Target, an ATP synthase F1 delta/epsilon subunit N-terminal domain-containing protein from a Candidatus Saccharibacteria bacterium: MAFGKKKAAVAPKEEAKPQKKEELKDEKGKPLMHVKVYAPFKNYFDEPAYSISAENHTGPFDILPRHHNFMTLMSACEMKIVAPTGDKTIRITRAVMHVKADQVVVFLDV

Starting binder, a nanobody (VHH): QVQLVESGGGSVQAGGSLRLSCAASGNISSILLFGWFRQAPGKEREGVAALLTVFGRTYYADSVKGRFTVSLDNAKNTVYLQMNSLKPEDTALYYCAAIDIEELLQSKPGDQWNYWGQGTQVTVSA

Predicted complex (target, then binder):
């Protein structure tokens, strides 16, 4: 796959080692992912989390840190976020979820 | 890089209509949301309408529901704001804005609208 719109695409040779991005973890080493939950004019959540549980057309699913790239239309559900700051439940009628590189964006259709 | 260019502003009498356009260009494949904002003199910028590109879902401020319609022409990459039954309190500088899902992953809270146009003036006289 070609380098997209990105920098460092051309290290002259193999001498430039790619800088590994630090994986997000809590103070005990437990993996985290950054979760953002938005609507057009409101922010609902923007914090690290251990997991998200939700539903789409195939049924219930969970997202954990290190999840592969994933985009889905979410069905009506109670989306549950488990986070270091506490658990949160957000009632969803419809949403778009985008997962990439330990980051999750949920955009609500409320 | 995404550029947004508004047009279609002008002066109308109350009860009239205007159609604003926002031409989007550049690397627009990951734009999740287009929105229209406005700012009247001495007031804070406020959201007016938004369109979610994935579902075609639209959102409106209470003050404009039933009067304004946002739409997208995918072939022209142009977002429209049809403004009907205009009132003097609709007078403002109107901005087009966009949220890029890829850049949103890196945004700080409160900075989700990544791209902004220059604005186009709408003036509604009594």
């Amino acid at each position: 796959m070609a380098f997209g719109k990105k920098k460092a695409a051309v290290a002259p040779k193999e001498e430039a080692k790619p800088q590994k991005k630090e994986e997000l973890k809590d103070e005990k080493g437990k993996p985290l992912m950054h979760v953002k939950v938005y609507a057009p004019f409101k922010n609902y959540f923007d914090e690290p989390a251990y997991s998200i549980s939700a539903e789409n057309h195939t049924g219930p699913f969970d997202i954990l840190p290190r999840h592969h790239n994933f985009m889905t239309l979410m069905s009506a559900c109670e989306m549950k976020i488990v986070a270091p700051t506490g658990d949160k439940t957000i009632r969803i009628t419809r949403a778009v979820m985008h997962v990439k590189a330990d980051q999750v964006v949920v955009f609500l259709d409320v | 890089q995404v550029q947004l260019v508004e047009s279609g502003g002008g002066s109308v009498q109350a009860g009239g209509s205007l159609r604003l356009s926002c031409a989007a260009s550049g690397n627009i494949s990951s734009i999740l949301l287009f929105g229209w904002f406005r700012q009247a003199p001495g007031k804070e910028r406020e959201g007016v309408a938004a369109l979610l590109t994935v579902f075609g879902r639209t959102y409106y401020a209470d003050s404009v529901k039933g009067r304004f319609t946002v739409s997208l022409d995918n072939a022209k990459n142009t977002v429209y704001l049809q403004m009907n039954s205009l009132k003097p309190e609709d007078t403002a500088l109107y901005y087009c804005a966009a949220i890029d899902i890829e850049e949103l992953l890196q945004s700080k809270p409160g900075d989700q609208w990544n791209y902004w146009g220059q604005g186009t003036q709408v003036t509604v006289s009594a």

The site was mostly beta strand. It combined the target's hydrophobic Y38, L73, V96, V105 and F107 with its polar or charged K36, N43, R94, H98, K100 and D109, plus P40 and F41 in a loop. The nanobody met it mainly through its three CDRs. Numbering runs sequentially along each chain, with no antibody scheme.

All structures and binding changes here are a model's predictions, not experimental observations. Each round edited the best design so far, called the template, and was compared with it.

Round 1 tried L105I in CDR3, and predicted binding was essentially unchanged. The leucine had rested against the target's Q103 and V105, while isoleucine, which branches closer to the backbone, kept only Q103. The V105 contact seemed dispensable, and the starting design remained the template.

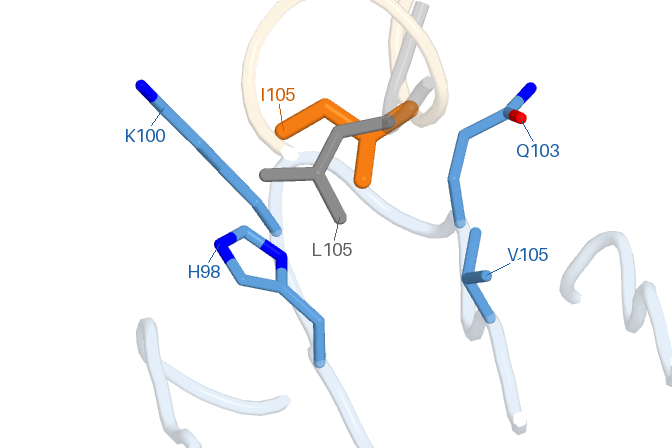
L105I near the target's H98, K100, Q103 and V105, with the old binder laid onto the new pose (old side chain gray, new one orange, target residues blue). These views use one predicted model apiece and draw its polar contacts as dashes; the text goes by what most predictions agree on, which may be fewer bonds.

Round 2, F55E/Q112W, was about as likely to bind as the template, by the model. In CDR2, F55 had covered the target's L73, R94, A95 and V96, and glutamate traded that packing for a salt bridge to R94. In CDR3, Q112 had touched the target's Y38 and hydrogen bonded to N43. Tryptophan spread across Y38 and P40 through N43, with hydrogen bonds to the backbone of A39 and P40. The pose shifted too. Gains and losses may have cancelled, and neither edit was kept.

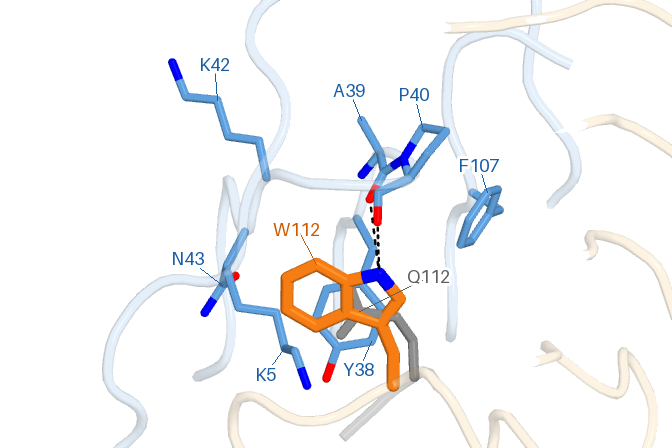
Q112W with the target's Y38, A39, P40, K42, N43 and F107, the old binder laid onto the new pose.

In round 3, N27T/L105I made no real difference to predicted binding. Position 27 in CDR1 had no lasting target contact as either asparagine or threonine. I105 again kept the target's Q103 and lost V105, this time adding a backbone hydrogen bond to K36. The template stayed.

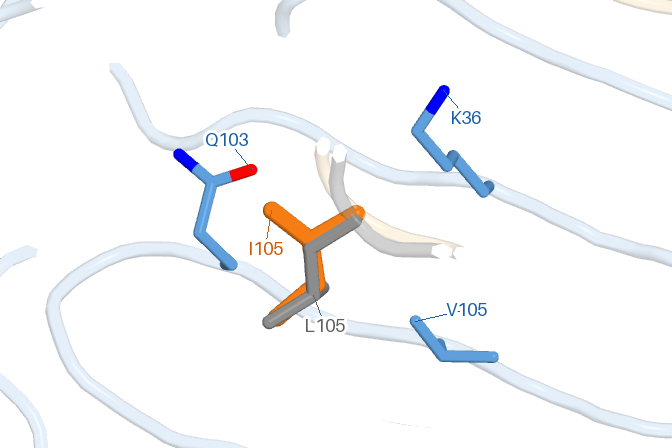
L105I beside the target's K36, Q103 and V105, the old binder laid onto the new pose.

N27Q, in round 4, gave an equally good predicted binder and was not adopted. The longer amide found no stable partner on the target either, as expected of a position outside the interface.

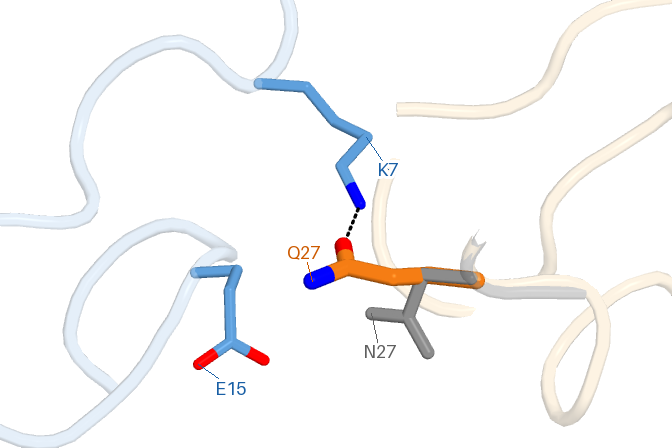
N27Q and the target's K7 and E15, the old binder laid onto the new pose.

Round 5 tested L105S, which was predicted to leave binding about where it was. Serine still touched the target's Q103 but not V105, and the binder's R57 picked up a contact with the target's R94. Since a small polar residue did about as well as leucine or isoleucine, hydrophobic bulk here apparently mattered little. The template kept its leucine.

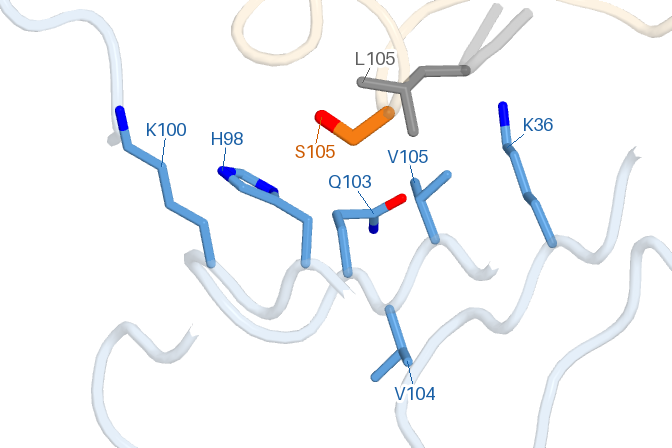
L105S among the target's K36, H98, K100, Q103, V104 and V105.

With L104W/W113D in round 6, the design became less likely to bind, by the model, and was dropped. Both positions are in CDR3. L104 had sat against the target's Y38 and V105, and W113 had only grazed P40 and F41. The variant could not be placed with confidence, so its contacts are unknown. Tryptophan may have been too large for the leucine's space, or aspartate may have removed an aromatic that supported the loop.

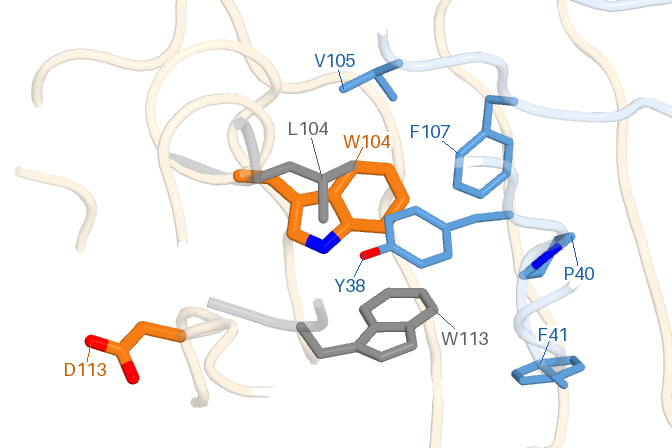
L104W/W113D laid onto the earlier design's pose, with the target's Y38, P40, F41, V105 and F107.

Round 7 made L32E in CDR1 and produced a better predicted binder. Leucine had contacted only the target's F107. Glutamate kept that contact, packed against H98 and formed a hydrogen bond with it. Its methylenes can lie on an aromatic ring while its carboxylate pairs with a histidine, which probably suited this border between nonpolar and polar surface. The binder's I101 and L104 also gained contact with F107, and its S107 gained a hydrogen bond to the target's K36. The L32E design became the template.

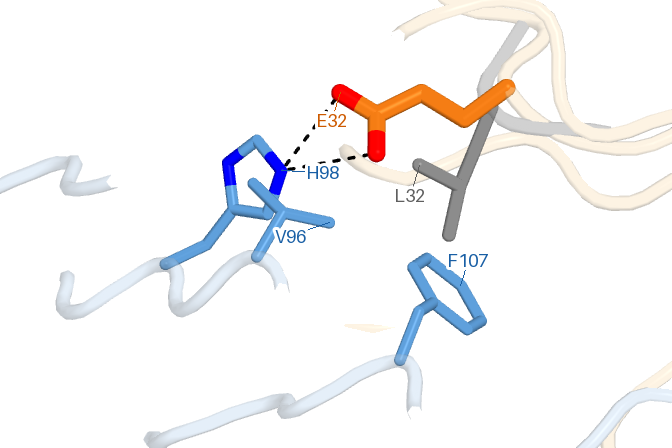
L32E with the target's V96, H98 and F107.

Q112L followed in round 8, with little effect on predicted binding. In this template the glutamine touched the target's Y38 and hydrogen bonded to the backbone of A39 and P40. Leucine retained only the Y38 packing, and the binder's G110 lost a backbone hydrogen bond to the target's D46. Those bonds appeared to add little overall, perhaps because water could replace them. Q112 stayed.

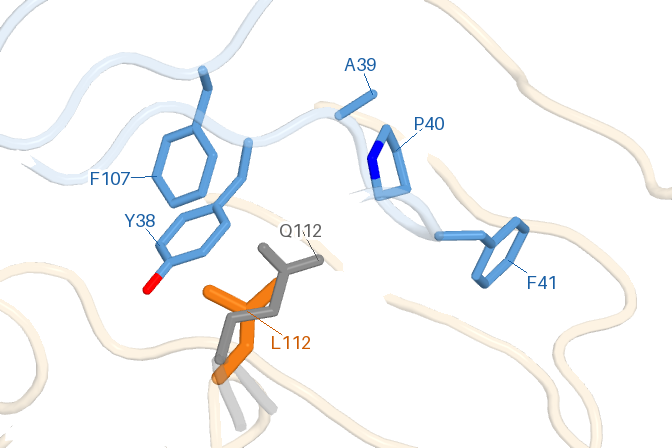
Q112L near the target's Y38, A39, P40, F41 and F107.

Round 9, I101V in CDR3, was predicted to strengthen binding. Valine touched the target's H98, V105 and F107 just as isoleucine had, so the contacts did not explain the gain. Being one carbon smaller, it may simply have fitted more easily. V101 joined E32 in the template.

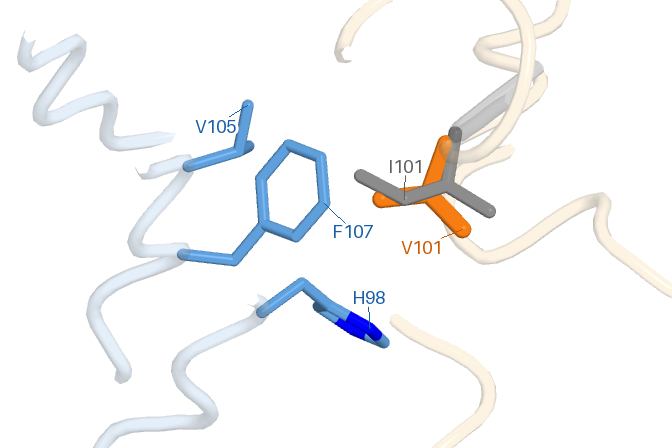
I101V against the target's H98, V105 and F107.

Round 10 combined E32F/I99W and gave a poorer predicted binder. Phenylalanine lay on the target's V96 and F107 but gave up H98, hydrogen bond included. In CDR3, I99 had touched only F107, and tryptophan extended to Y38 and V105. The pose shifted, and the binder's A50, V54 and F55 lost the target's P40, V96 and A95, respectively. The two large rings may have pushed CDR2 out of place, though that cannot be separated from the loss of the glutamate. Both edits were discarded.

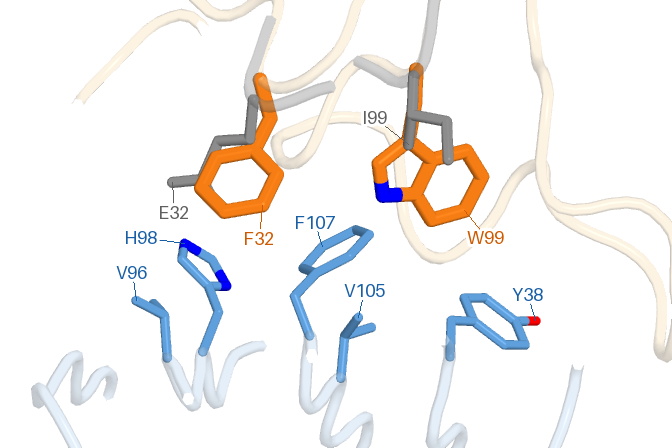
E32F/I99W with the target's Y38, V96, H98, V105 and F107.

In round 11, L33V/A50I made the design more likely to bind, by the model. In CDR1, L33 had been touching the target's P40, whereas valine touched F107. In CDR2, isoleucine met the same P40 and F41 as alanine, with more nonpolar surface to offer. The binder's Y59 gained packing on the target's D109 and its Q112 regained the bond to N43, while a few contacts disappeared, including the one between framework F37 and the target's F41. Shrinking one side chain and enlarging the other may have improved the fit around the target's loop, but neither edit was tested alone. Both went into the template.

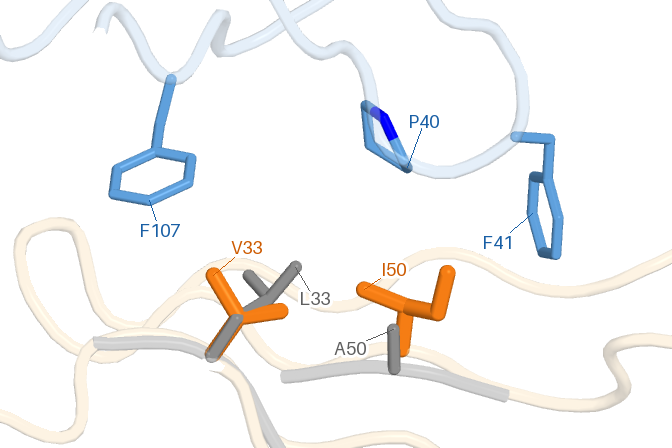
L33V/A50I beside the target's P40, F41 and F107.

K108D, a CDR3 charge reversal in round 12, was predicted to weaken binding and was not kept. The lysine had only brushed the target's K36, and aspartate made no consistent contact. Direct contacts offered no explanation, though a change in loop shape or longer-range electrostatics was possible.

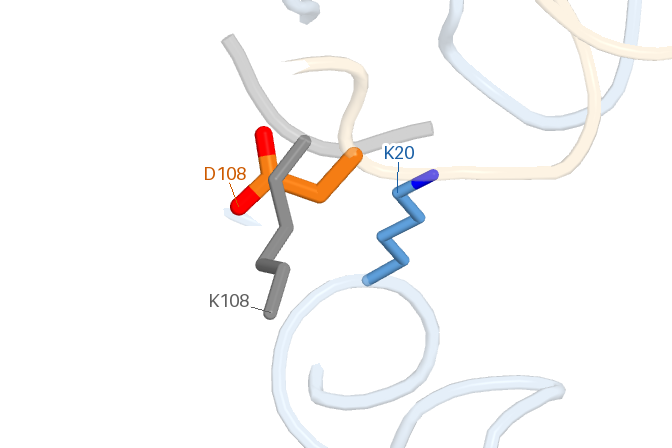
K108D and the target's K20.

Round 13 paired P109D/Q112I, and the result was a poorer predicted binder. The binder's P109 had been resting on the target's H34, and aspartate lost that contact. I112 kept the target's Y38 but could not hydrogen bond to N43. The pose moved, and the binder's Y59 lost its packing on the target's D109. Leucine had been tolerated at 112 in an earlier template, so losing the rigid proline was the likelier cause, although isoleucine could have contributed. The template was unchanged.

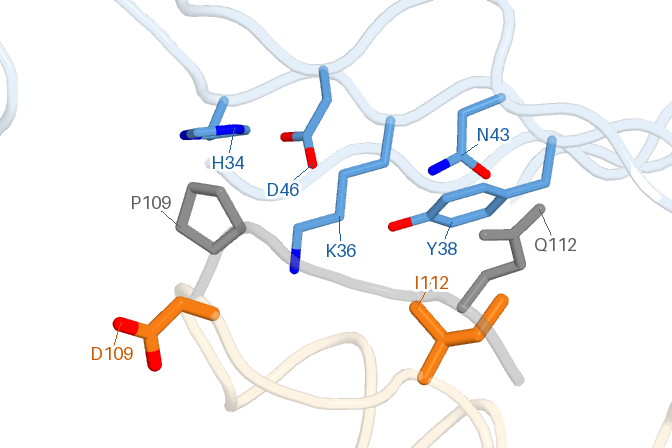
P109D/Q112I with the target's H34, K36, Y38, N43 and D46.

By the model, round 14's I50A/K108D was less likely to bind. Alanine still touched the target's P40 and F41, and D108, like the lysine, hardly reached K36. The binder's F37 regained F41, while its Y59 lost packing on the target's D109 and its Q112 lost the bond to N43. That reversed several contact changes from round 11. However, K108D had already hurt by itself, so this did not establish the value of I50. Neither edit was retained.

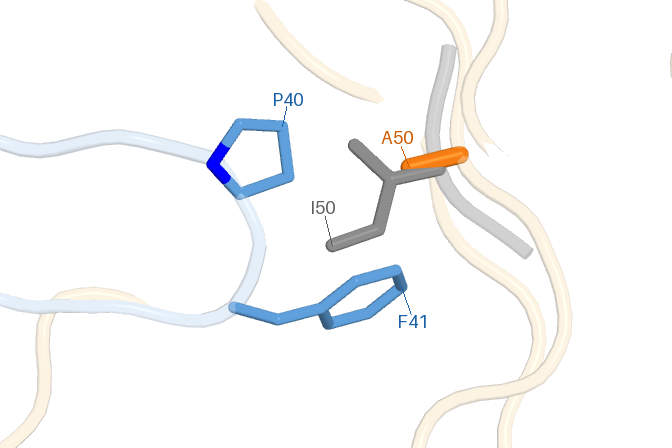
I50A next to the target's P40 and F41.

Round 15 made Y59I in CDR2, which was predicted to weaken binding greatly. Tyrosine had spanned the target's P40, F41 and D109 and hydrogen bonded to D109. Isoleucine reached only P40, and a new contact between the binder's F55 and the target's V96 did not compensate. The position probably needed both the ring's reach and its hydroxyl, so Y59 stayed.

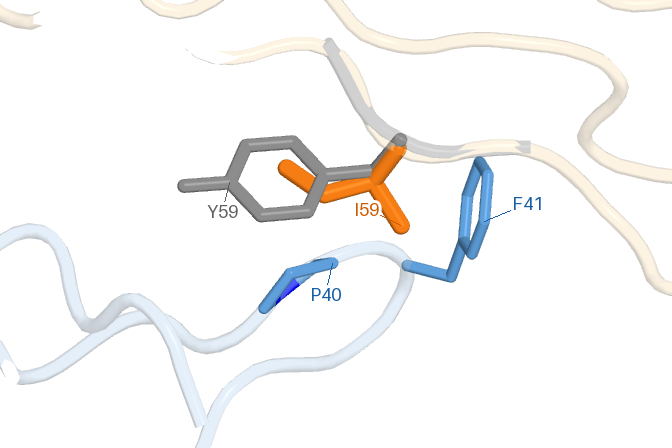
Y59I near the target's P40 and F41, the old binder laid onto the new pose.

Round 16, E32I/P109D, yielded a much poorer predicted binder and was rejected. I32 kept the target's F107 but lost both the packing and the hydrogen bond with H98. The new aspartate again lacked the proline's contact with the target's H34, and the binder's V101 came off F107. This fitted the earlier benefit of glutamate at 32, but P109D had also appeared in a poorer design, so the blame could not be divided.

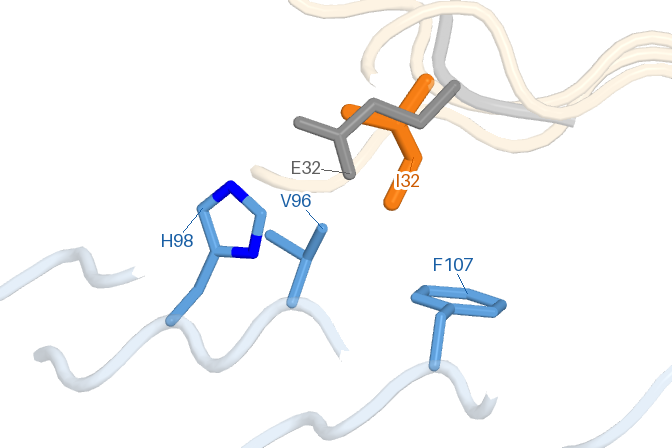
E32I with the target's V96, H98 and F107.

The best design overall was the template from round 11, carrying L32E/L33V/A50I/I101V. It was a far better predicted binder than the start, with a confidently modelled interface.

Final sequence: QVQLVESGGGSVQAGGSLRLSCAASGNISSIEVFGWFRQAPGKEREGVAILLTVFGRTYYADSVKGRFTVSLDNAKNTVYLQMNSLKPEDTALYYCAAIDVEELLQSKPGDQWNYWGQGTQVTVSA

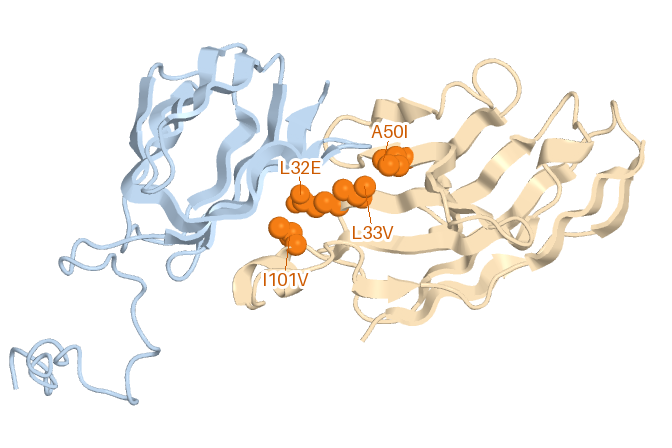
The whole final complex, with the target pale blue, the binder pale orange and the side chains that differ from the start as orange spheres.

For this target, the predictions favored modest aliphatic side chains around its V105 and F107, supplied by the binder's V33, L52, I99, V101 and L104, with I50 against the target's P40 and F41. Single edits gave the clearest support to three binder positions: glutamate at 32 to pair with the target's H98, valine over isoleucine at 101, and tyrosine at 59 to link the P40/F41 loop with the target's D109. Salt bridges from the binder's R57 to the target's D109 and from its E102 to K100 were present at both start and finish, but were never tested.

Binder positions 27, 105 and 112 tolerated some substitution without a predicted gain. The model disfavored replacing Y59 with isoleucine or K108 with aspartate. On the weaker evidence of paired edits, it also argued against going back to a hydrophobic residue at 32, crowding tryptophan into 99 or 104, and putting aspartate in place of P109 or W113.